# Changes to an antibody Fv against a Brevundimonas MmcQ/YjbR family protein

The target was an MmcQ/YjbR family DNA-binding protein from Brevundimonas sp.

Target sequence (residues unprefixed): MTRDQMFACALEQPGAEDSTLHGGRCVRVRGHWIVNDSREPDALALALDHATVAFLMETEPAAYFQTPHFHGWPAVLVRYGVADPGRLREQIEKAWARRATKAQRRARGMD

Starting Fv (heavy chain H: and light chain L:, each numbered sequentially): VH: QVQLVESGGGSVQPGRSLRLSCEASGFNLSKHWIHWVRQPPGKGLEWVSSIYPTGNITAYADSVKGRFTISRDNARNSLYLQMNSLRLEDTAFYYCAKLPVSSKRDPYNEYYWGQGTLVTVSS VL: QSVLTQPPSASGTPGQRVTISCSGSSSISRYFYAYWYQQLPGTAPKLLIYRNDKRPSGVPDRFSGSRSGTSASLAISGLRSEDEADYYCAAFDYSRSPGLVFGTGTKVTVL

This is the structural model for those sequences.
Amino acid sequence: MTRDQMFACALEQPGAEDSTLHGGRCVRVRGHWIVNDSREPDALALALDHATVAFLMETEPAAYFQTPHFHGWPAVLVRYGVADPGRLREQIEKAWARRATKAQRRARGMD
Amino acid sequence: QVQLVESGGGSVQPGRSLRLSCEASGFNLSKHWIHWVRQPPGKGLEWVSSIYPTGNITAYADSVKGRFTISRDNARNSLYLQMNSLRLEDTAFYYCAKLPVSSKRDPYNEYYWGQGTLVTVSS
Amino acid sequence: QSVLTQPPSASGTPGQRVTISCSGSSSISRYFYAYWYQQLPGTAPKLLIYRNDKRPSGVPDRFSGSRSGTSASLAISGLRSEDEADYYCAAFDYSRSPGLVFGTGTKVTVL
């Protein structure tokens, strides 16, 4: 999945808004970023819970990593073109669900 | 020589508590994702809980969430499973295990299982 | 919720090929990486296959794994009497709370 495809996937989600953060592009849900440009030339930041971040980095380290800036934060860097697109879409949807309303999650069966 | 040894199993009544221990030798638990996996006698394997190598990141199966707590004492190279509010369906052999993952900490996909400790919940 | 379903049993005569399916429920990631374990009676599980189709050192090449769509498969070619065991698929699942899922298990009988 390319950078543009990841942003497109995030923007498909209900209530997602195209926005900016620290001079980069991001997608926000209810004011919280879920996908954000990073300083890494080949990766985007994805906002996920700590346990999911840890599991992704341990089981798929070629695709998911953190720099020291992100250590201990509920966010993971995702390399372009490495992760399986279907699995990555699921993680973007999960990032959305963390910030979505209860009604939006129920409409998706994600509550 | 790498070894995982579970202890603390036994027979208890429903609603009671037990604490399982797993002691590692020959490798450092603090550097690995470690799991509790259970197997009811004559039945299949069921994942129970995991703990991340550093910090306090943990995960639990839905069937035990809120009742069981995984913890680690890195100084003693030991893993624990605190089991509260035990139910009949918690009866099983409990294994601690280091399972294979693709990571820098496990470049050879090495794995280790303990021998298991039996927990019986009956009235 | 997250379930990996296997047939409860499979059988063959010596020299035959036996296949075991592993199917994810709607609540598991559709793109999971499969791990396969053999469990002989009274022993701890042994890893046969990791990440769908890879064999650890020391596992004979008559054991092979594959993945298609939402299913994984283990094949045992040249079936031998020592292959009589229980077989479990497993996967790391991130679609909900992160966790490890074992399949329901398949008892292989050598006739």

All structures and binding effects here were predicted by computation; none was measured.

## Step 1: H:T58S/L:R30I

H:T58 grazed target A51, and L:R30 made a backbone hydrogen bond to E90. Predicted binding after H:T58S/L:R30I was reduced relative to the starting design. No reliable pose emerged, but removing a positive charge near E90 may have contributed.

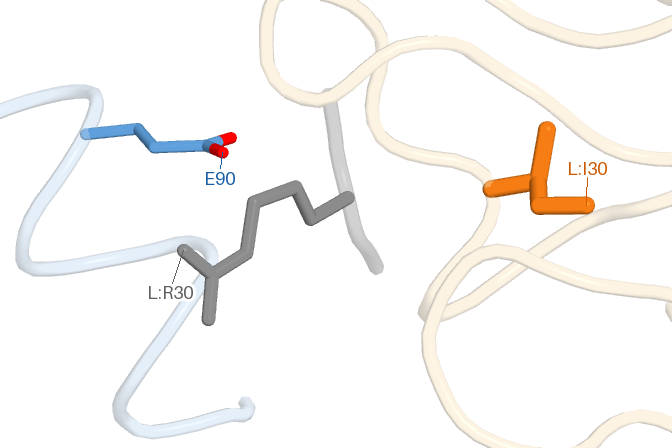
L:R30I overlaid on the earlier pose near target E90, with the old side chain gray, the new one orange and target residues blue. Only one of the repeated predictions is pictured each time, with dashes for its possible hydrogen bonds; only those that persist from model to model count as bonds in the text.

## Step 2: H:S102H/L:P98V

H:S102 brushed E58, T59 and P61, while L:P98 rested against A51, T52 and F55. Once both changes were made, the modelled interaction was essentially preserved, and neither was kept. L:V98 covered the same patch as the similarly sized proline, and H:H102 stayed peripheral.

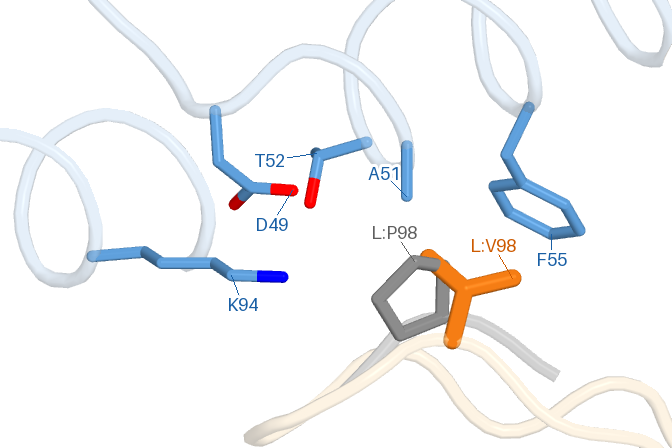
L:P98V with target A51, T52 and F55.

## Step 3: H:S103I/L:Y31F

H:S103 hydrogen-bonded to E58, and L:Y31 lay against G86 and R87. The variant was predicted to be neutral for binding and was set aside. H:I103 lost the hydrogen bond. L:F31 kept the packing and a backbone bond to R87 and also reached E90, suggesting that the tyrosine hydroxyl was dispensable.

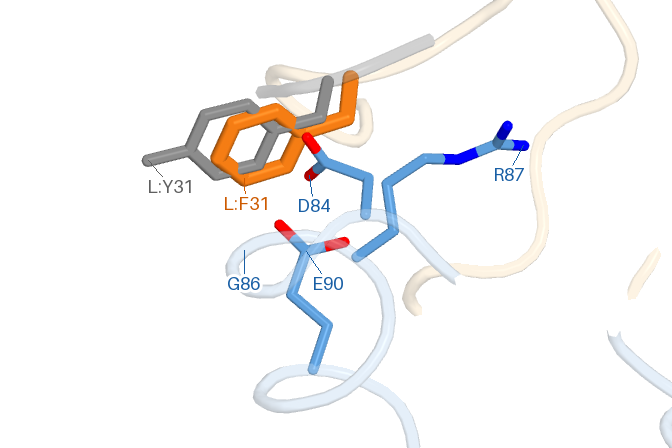
L:Y31F with target G86, R87 and E90.

## Step 4: H:T58W/L:F32Y/L:F92L

H:T58 and L:F32 lightly touched A51 and R87, respectively; L:F92 packed against F55 and T59. The binder bearing these changes was expected to engage the target less tightly than the starting design. Without a dependable pose, crowding by tryptophan and loss of the L:92 ring remained guesses.

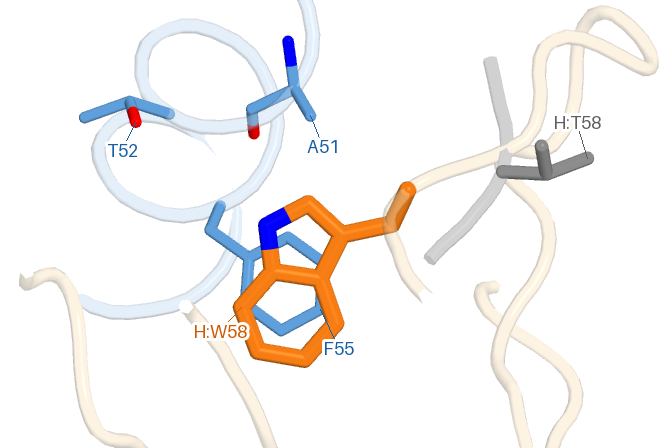
H:T58W overlaid on the earlier pose, with target A51, T52 and F55.

## Step 5: H:W33I/H:S103A/L:S29G

H:W33 lay against F55 and E58, H:S103 hydrogen-bonded to E58, and L:S29 to E90. The variant's computed interface was worse than that of the starting design. Its pose was uncertain, though deleting two hydroxyls that bonded to glutamates may have played a part.

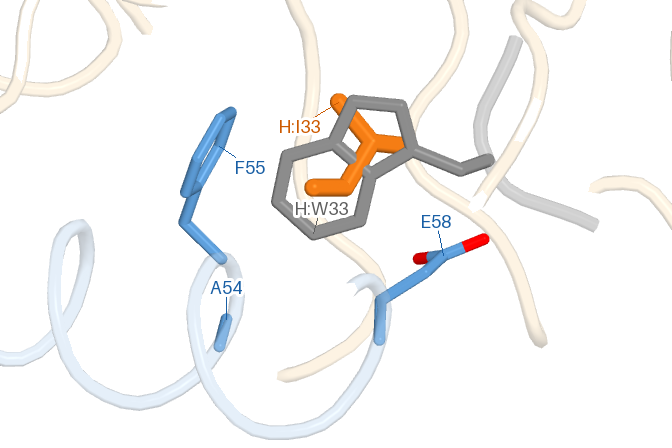
H:W33I with target A54, F55 and E58.

## Step 6: H:Y52F/H:T54R/L:P98G

H:Y52 leaned on A54, H:T54 had no lasting contact, and L:P98 covered A51, T52 and F55. Predicted binding after these changes improved, making this the best design so far.

H:F52 now reached F55 as well, H:R54 hydrogen-bonded to target H71, and H:P53 met E58. L:G98 only grazed F55. The heavy-chain gains plausibly outweighed that lost packing, but no change was isolated.

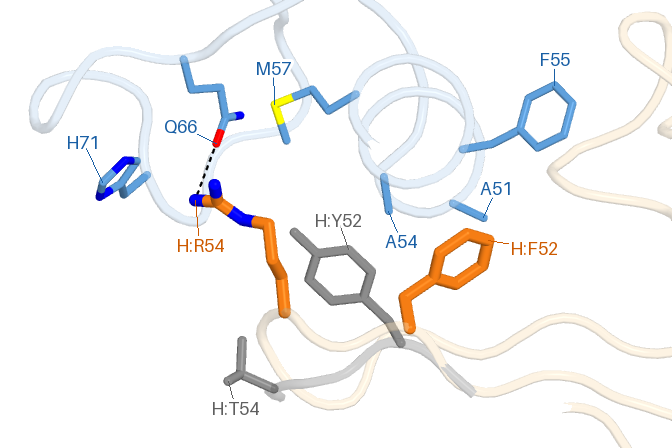
H:Y52F/H:T54R with target A54, F55 and H71.

## Step 7: L:F92Y/L:D93A

L:F92 packed against F55, which L:D93 only brushed. With both changes made, the predicted interaction stayed about as in the best design so far, which was retained. L:Y92 contacted F55 and T59, apparently doing the same aromatic job, while L:A93 remained marginal.

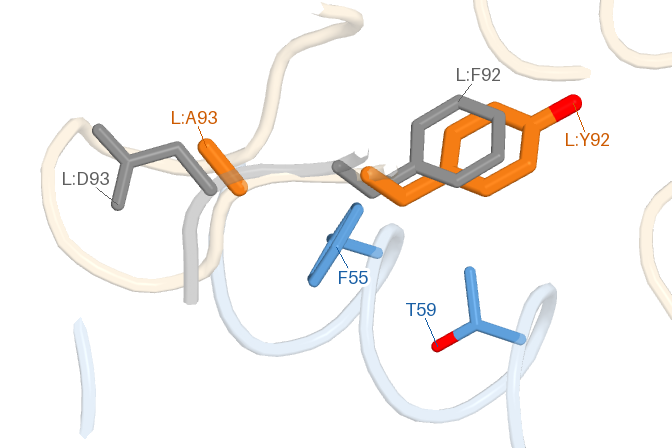
L:F92Y/L:D93A with target F55 and T59.

## Step 8: H:I57N/L:D93Q

H:I57 sat against target H50, A51 and A54, and L:D93 skimmed F55. The predicted verdict was strongly destabilizing for binding. No trustworthy pose resulted, but a polar amide probably suited the alanine-rich helix face less well than isoleucine did.

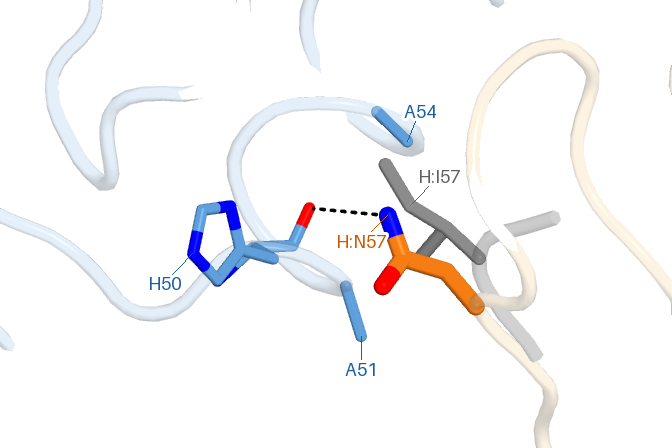
H:I57N with target H50, A51 and A54.

## Step 9: H:W33F/H:T58V/L:Y94H

H:W33 covered F55, E58 and T59, and H:T58 grazed A51. L:Y94 packed against target F55, L56 and R87 and hydrogen-bonded to E60. The variant was modelled to engage about as tightly as the best design so far and was not kept. H:F33 still met F55 and E58, while L:H94 bonded to T59 and R87, so the smaller rings seemed adequate substitutes.

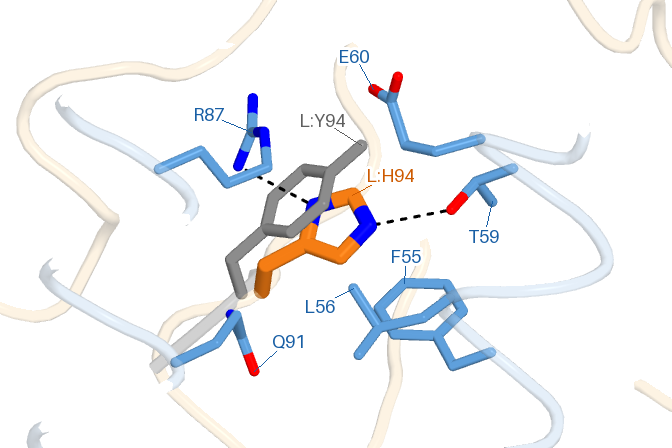
L:Y94H with target F55, T59, E60 and R87.

## Step 10: L:Y94S/L:S95A

L:Y94 spanned target F55, L56, E60 and R87; L:S95 brushed K94. The computed interface was roughly equal to that of the best design so far, which stood. L:S94 retained F55 contact and a backbone bond to Q91, and L:Y33 gained a hydrogen bond to E60, perhaps compensating for the missing tyrosine.

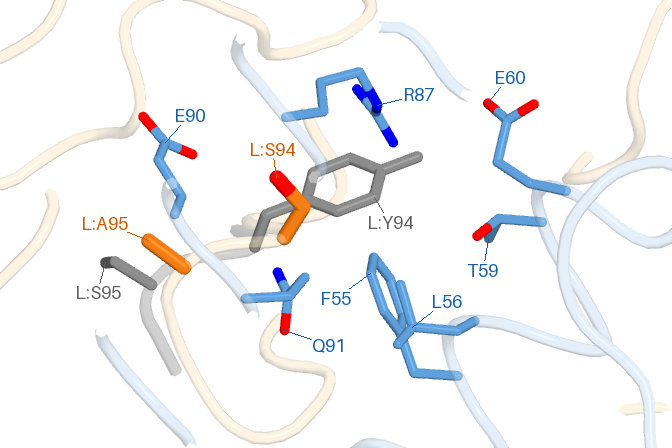
L:Y94S/L:S95A with target F55, E60, R87 and Q91.

## Step 11: H:F52I/L:Y33H

H:F52 rested on A54 and F55, and L:Y33 on R87. Predicted binding after the two changes was greatly reduced. The variant could not be placed reliably; the smaller side chains may have covered these surfaces poorly.

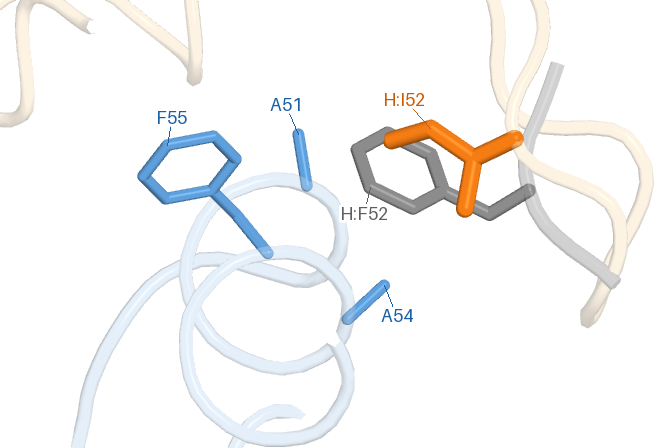
H:F52I with target A51, A54 and F55.

## Step 12: H:W33G/L:G98V

H:W33 packed against F55, E58 and T59, whereas L:G98 scarcely reached F55. Once both changes were made, the modelled interaction was greatly strengthened, and both were carried forward.

H:G33 made a backbone hydrogen bond to E58, and L:V98 refilled the A51, T52 and F55 patch. Bonds from L:Y94 to K94 and L:R96 to G109 formed, while H:R54 lost target H71. Removing bulk on one side of F55 and adding it on another may have seated the helix better, though neither change was tested alone.

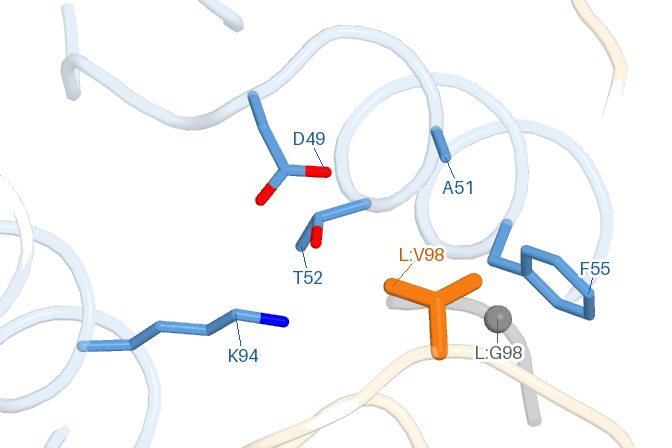
L:G98V with target A51, T52 and F55.

## Step 13: H:I34M/L:Y33E

H:I34 had no persistent target contact, and L:Y33 lay against R87. The pair was predicted to be strongly destabilizing for binding. No reliable pose was found. Glutamate might have been repelled by nearby E60 and D84, or methionine might have disturbed the heavy domain's packing.

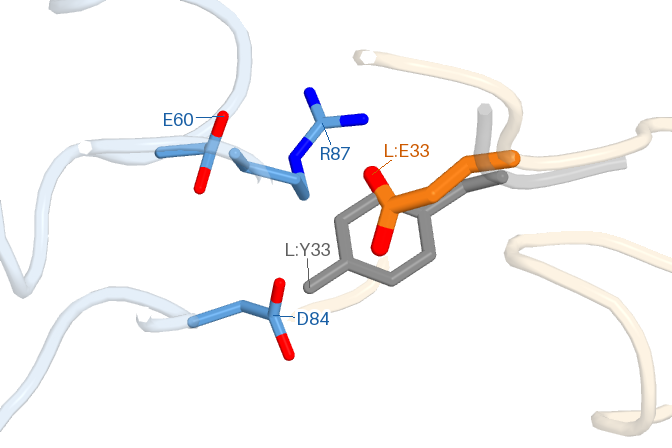
L:Y33E overlaid on the earlier pose, with target E60, D84 and R87.

## Step 14: H:S50D/L:Y94E

H:S50 grazed F55. L:Y94 packed against target F55, L56 and T59, and its side chain hydrogen-bonded to T59, E60 and R87. The binder bearing both acids was expected to engage far less tightly than the best design so far. Its pose was unresolved, but burying an unpaired charge beside F55 could have been costly.

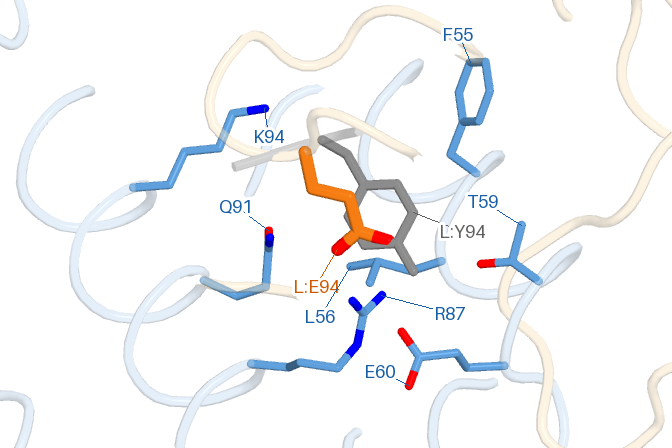
L:Y94E overlaid on the earlier pose, with target F55, E60 and R87.

## Step 15: L:Y94E/L:S95R

L:Y94 held the same contacts, and L:S95 lay against E90. The computed interface for L:Y94E/L:S95R was better than that of the best design so far, and both changes were kept.

L:E94 formed a salt bridge with R87. L:R95 formed one with E93 and bonded to the R108 backbone, while L:R51 paired with E60. Complementary charges probably explained the gain. Since L:Y94E was accommodated here, H:S50D became the likelier cause of the previous loss, unless L:E94 depended on its new neighbor.

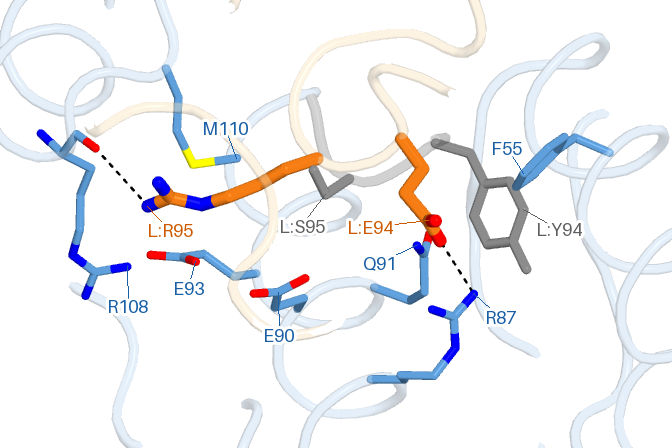
L:Y94E/L:S95R with target R87, E93 and R108.

## Step 16: H:G33R/L:Y33L

The H:G33 backbone bonded to E58; L:Y33 bonded to E60 and packed against R87. Predicted binding after these changes fell sharply. H:R33 gained a salt bridge with E58, but L:L33 made no lasting contact, and H:P53, H:I57 and L:Y31 each lost an interaction. The missing tyrosine, the arginine's bulk, or both may have outweighed the new charge pair.

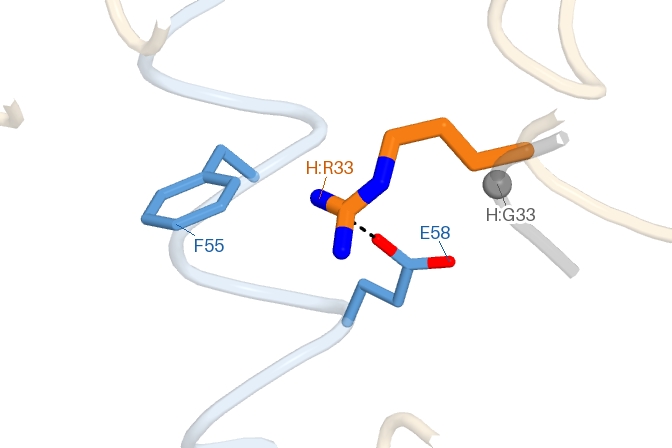
H:G33R with target F55 and E58.

## Step 17: H:P53K/L:R96A

H:P53 rested on E58, and L:R96 hydrogen-bonded to the G109 backbone. Once both were changed, the predicted interaction was undermined. H:K53 only brushed E58 despite its opposite charge, and L:A96 merely grazed K94. Either lost contact could have accounted for the decline.

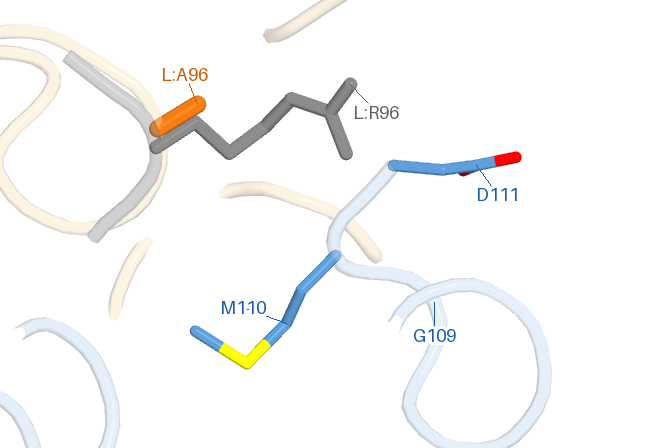
L:R96A with target G109, M110 and D111.

## The final design and what the predictions favored

The best design overall came from step 15 and was predicted to bind far better than the start. It carried H:W33G/H:Y52F/H:T54R/L:Y94E/L:S95R/L:P98V.

Final sequence: VH: QVQLVESGGGSVQPGRSLRLSCEASGFNLSKHGIHWVRQPPGKGLEWVSSIFPRGNITAYADSVKGRFTISRDNARNSLYLQMNSLRLEDTAFYYCAKLPVSSKRDPYNEYYWGQGTLVTVSS VL: QSVLTQPPSASGTPGQRVTISCSGSSSISRYFYAYWYQQLPGTAPKLLIYRNDKRPSGVPDRFSGSRSGTSASLAISGLRSEDEADYYCAAFDERRSVGLVFGTGTKVTVL

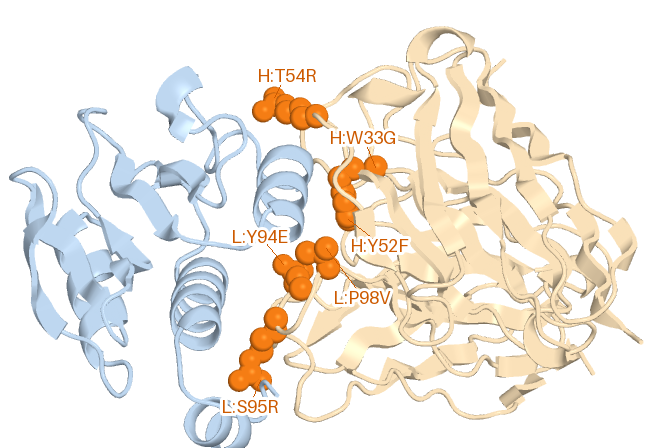
The whole final complex, with the target pale blue, the binder pale orange and side chains that differ from the start as orange spheres.

Around target A51, A54 and F55, the predictions favored nonpolar cover: aromatic rings at H:52 and L:92, isoleucine at H:57, and valine at L:98 combined with glycine at H:33, whose backbone met E58 alongside H:P53.

On the charged surface, they favored tyrosine at L:33 against E60 and R87, an aromatic ring at L:31, and hydrogen bonds from L:S29 and L:R30 to E90. L:94 tolerated several side chains, but did best as a glutamate facing R87 together with an arginine at L:95 facing E93. Arginines at L:51 and L:96 reached E60 and the G109 backbone.

Because changes always came in groups, the cautions remained inferences. The predictions disfavored variants that replaced L:Y33, removed the ring at H:52 or L:92, put an amide at H:57 or an acid at H:50, or gave up H:P53 and L:R96 together. An added salt bridge did not rescue a variant that lost established contacts.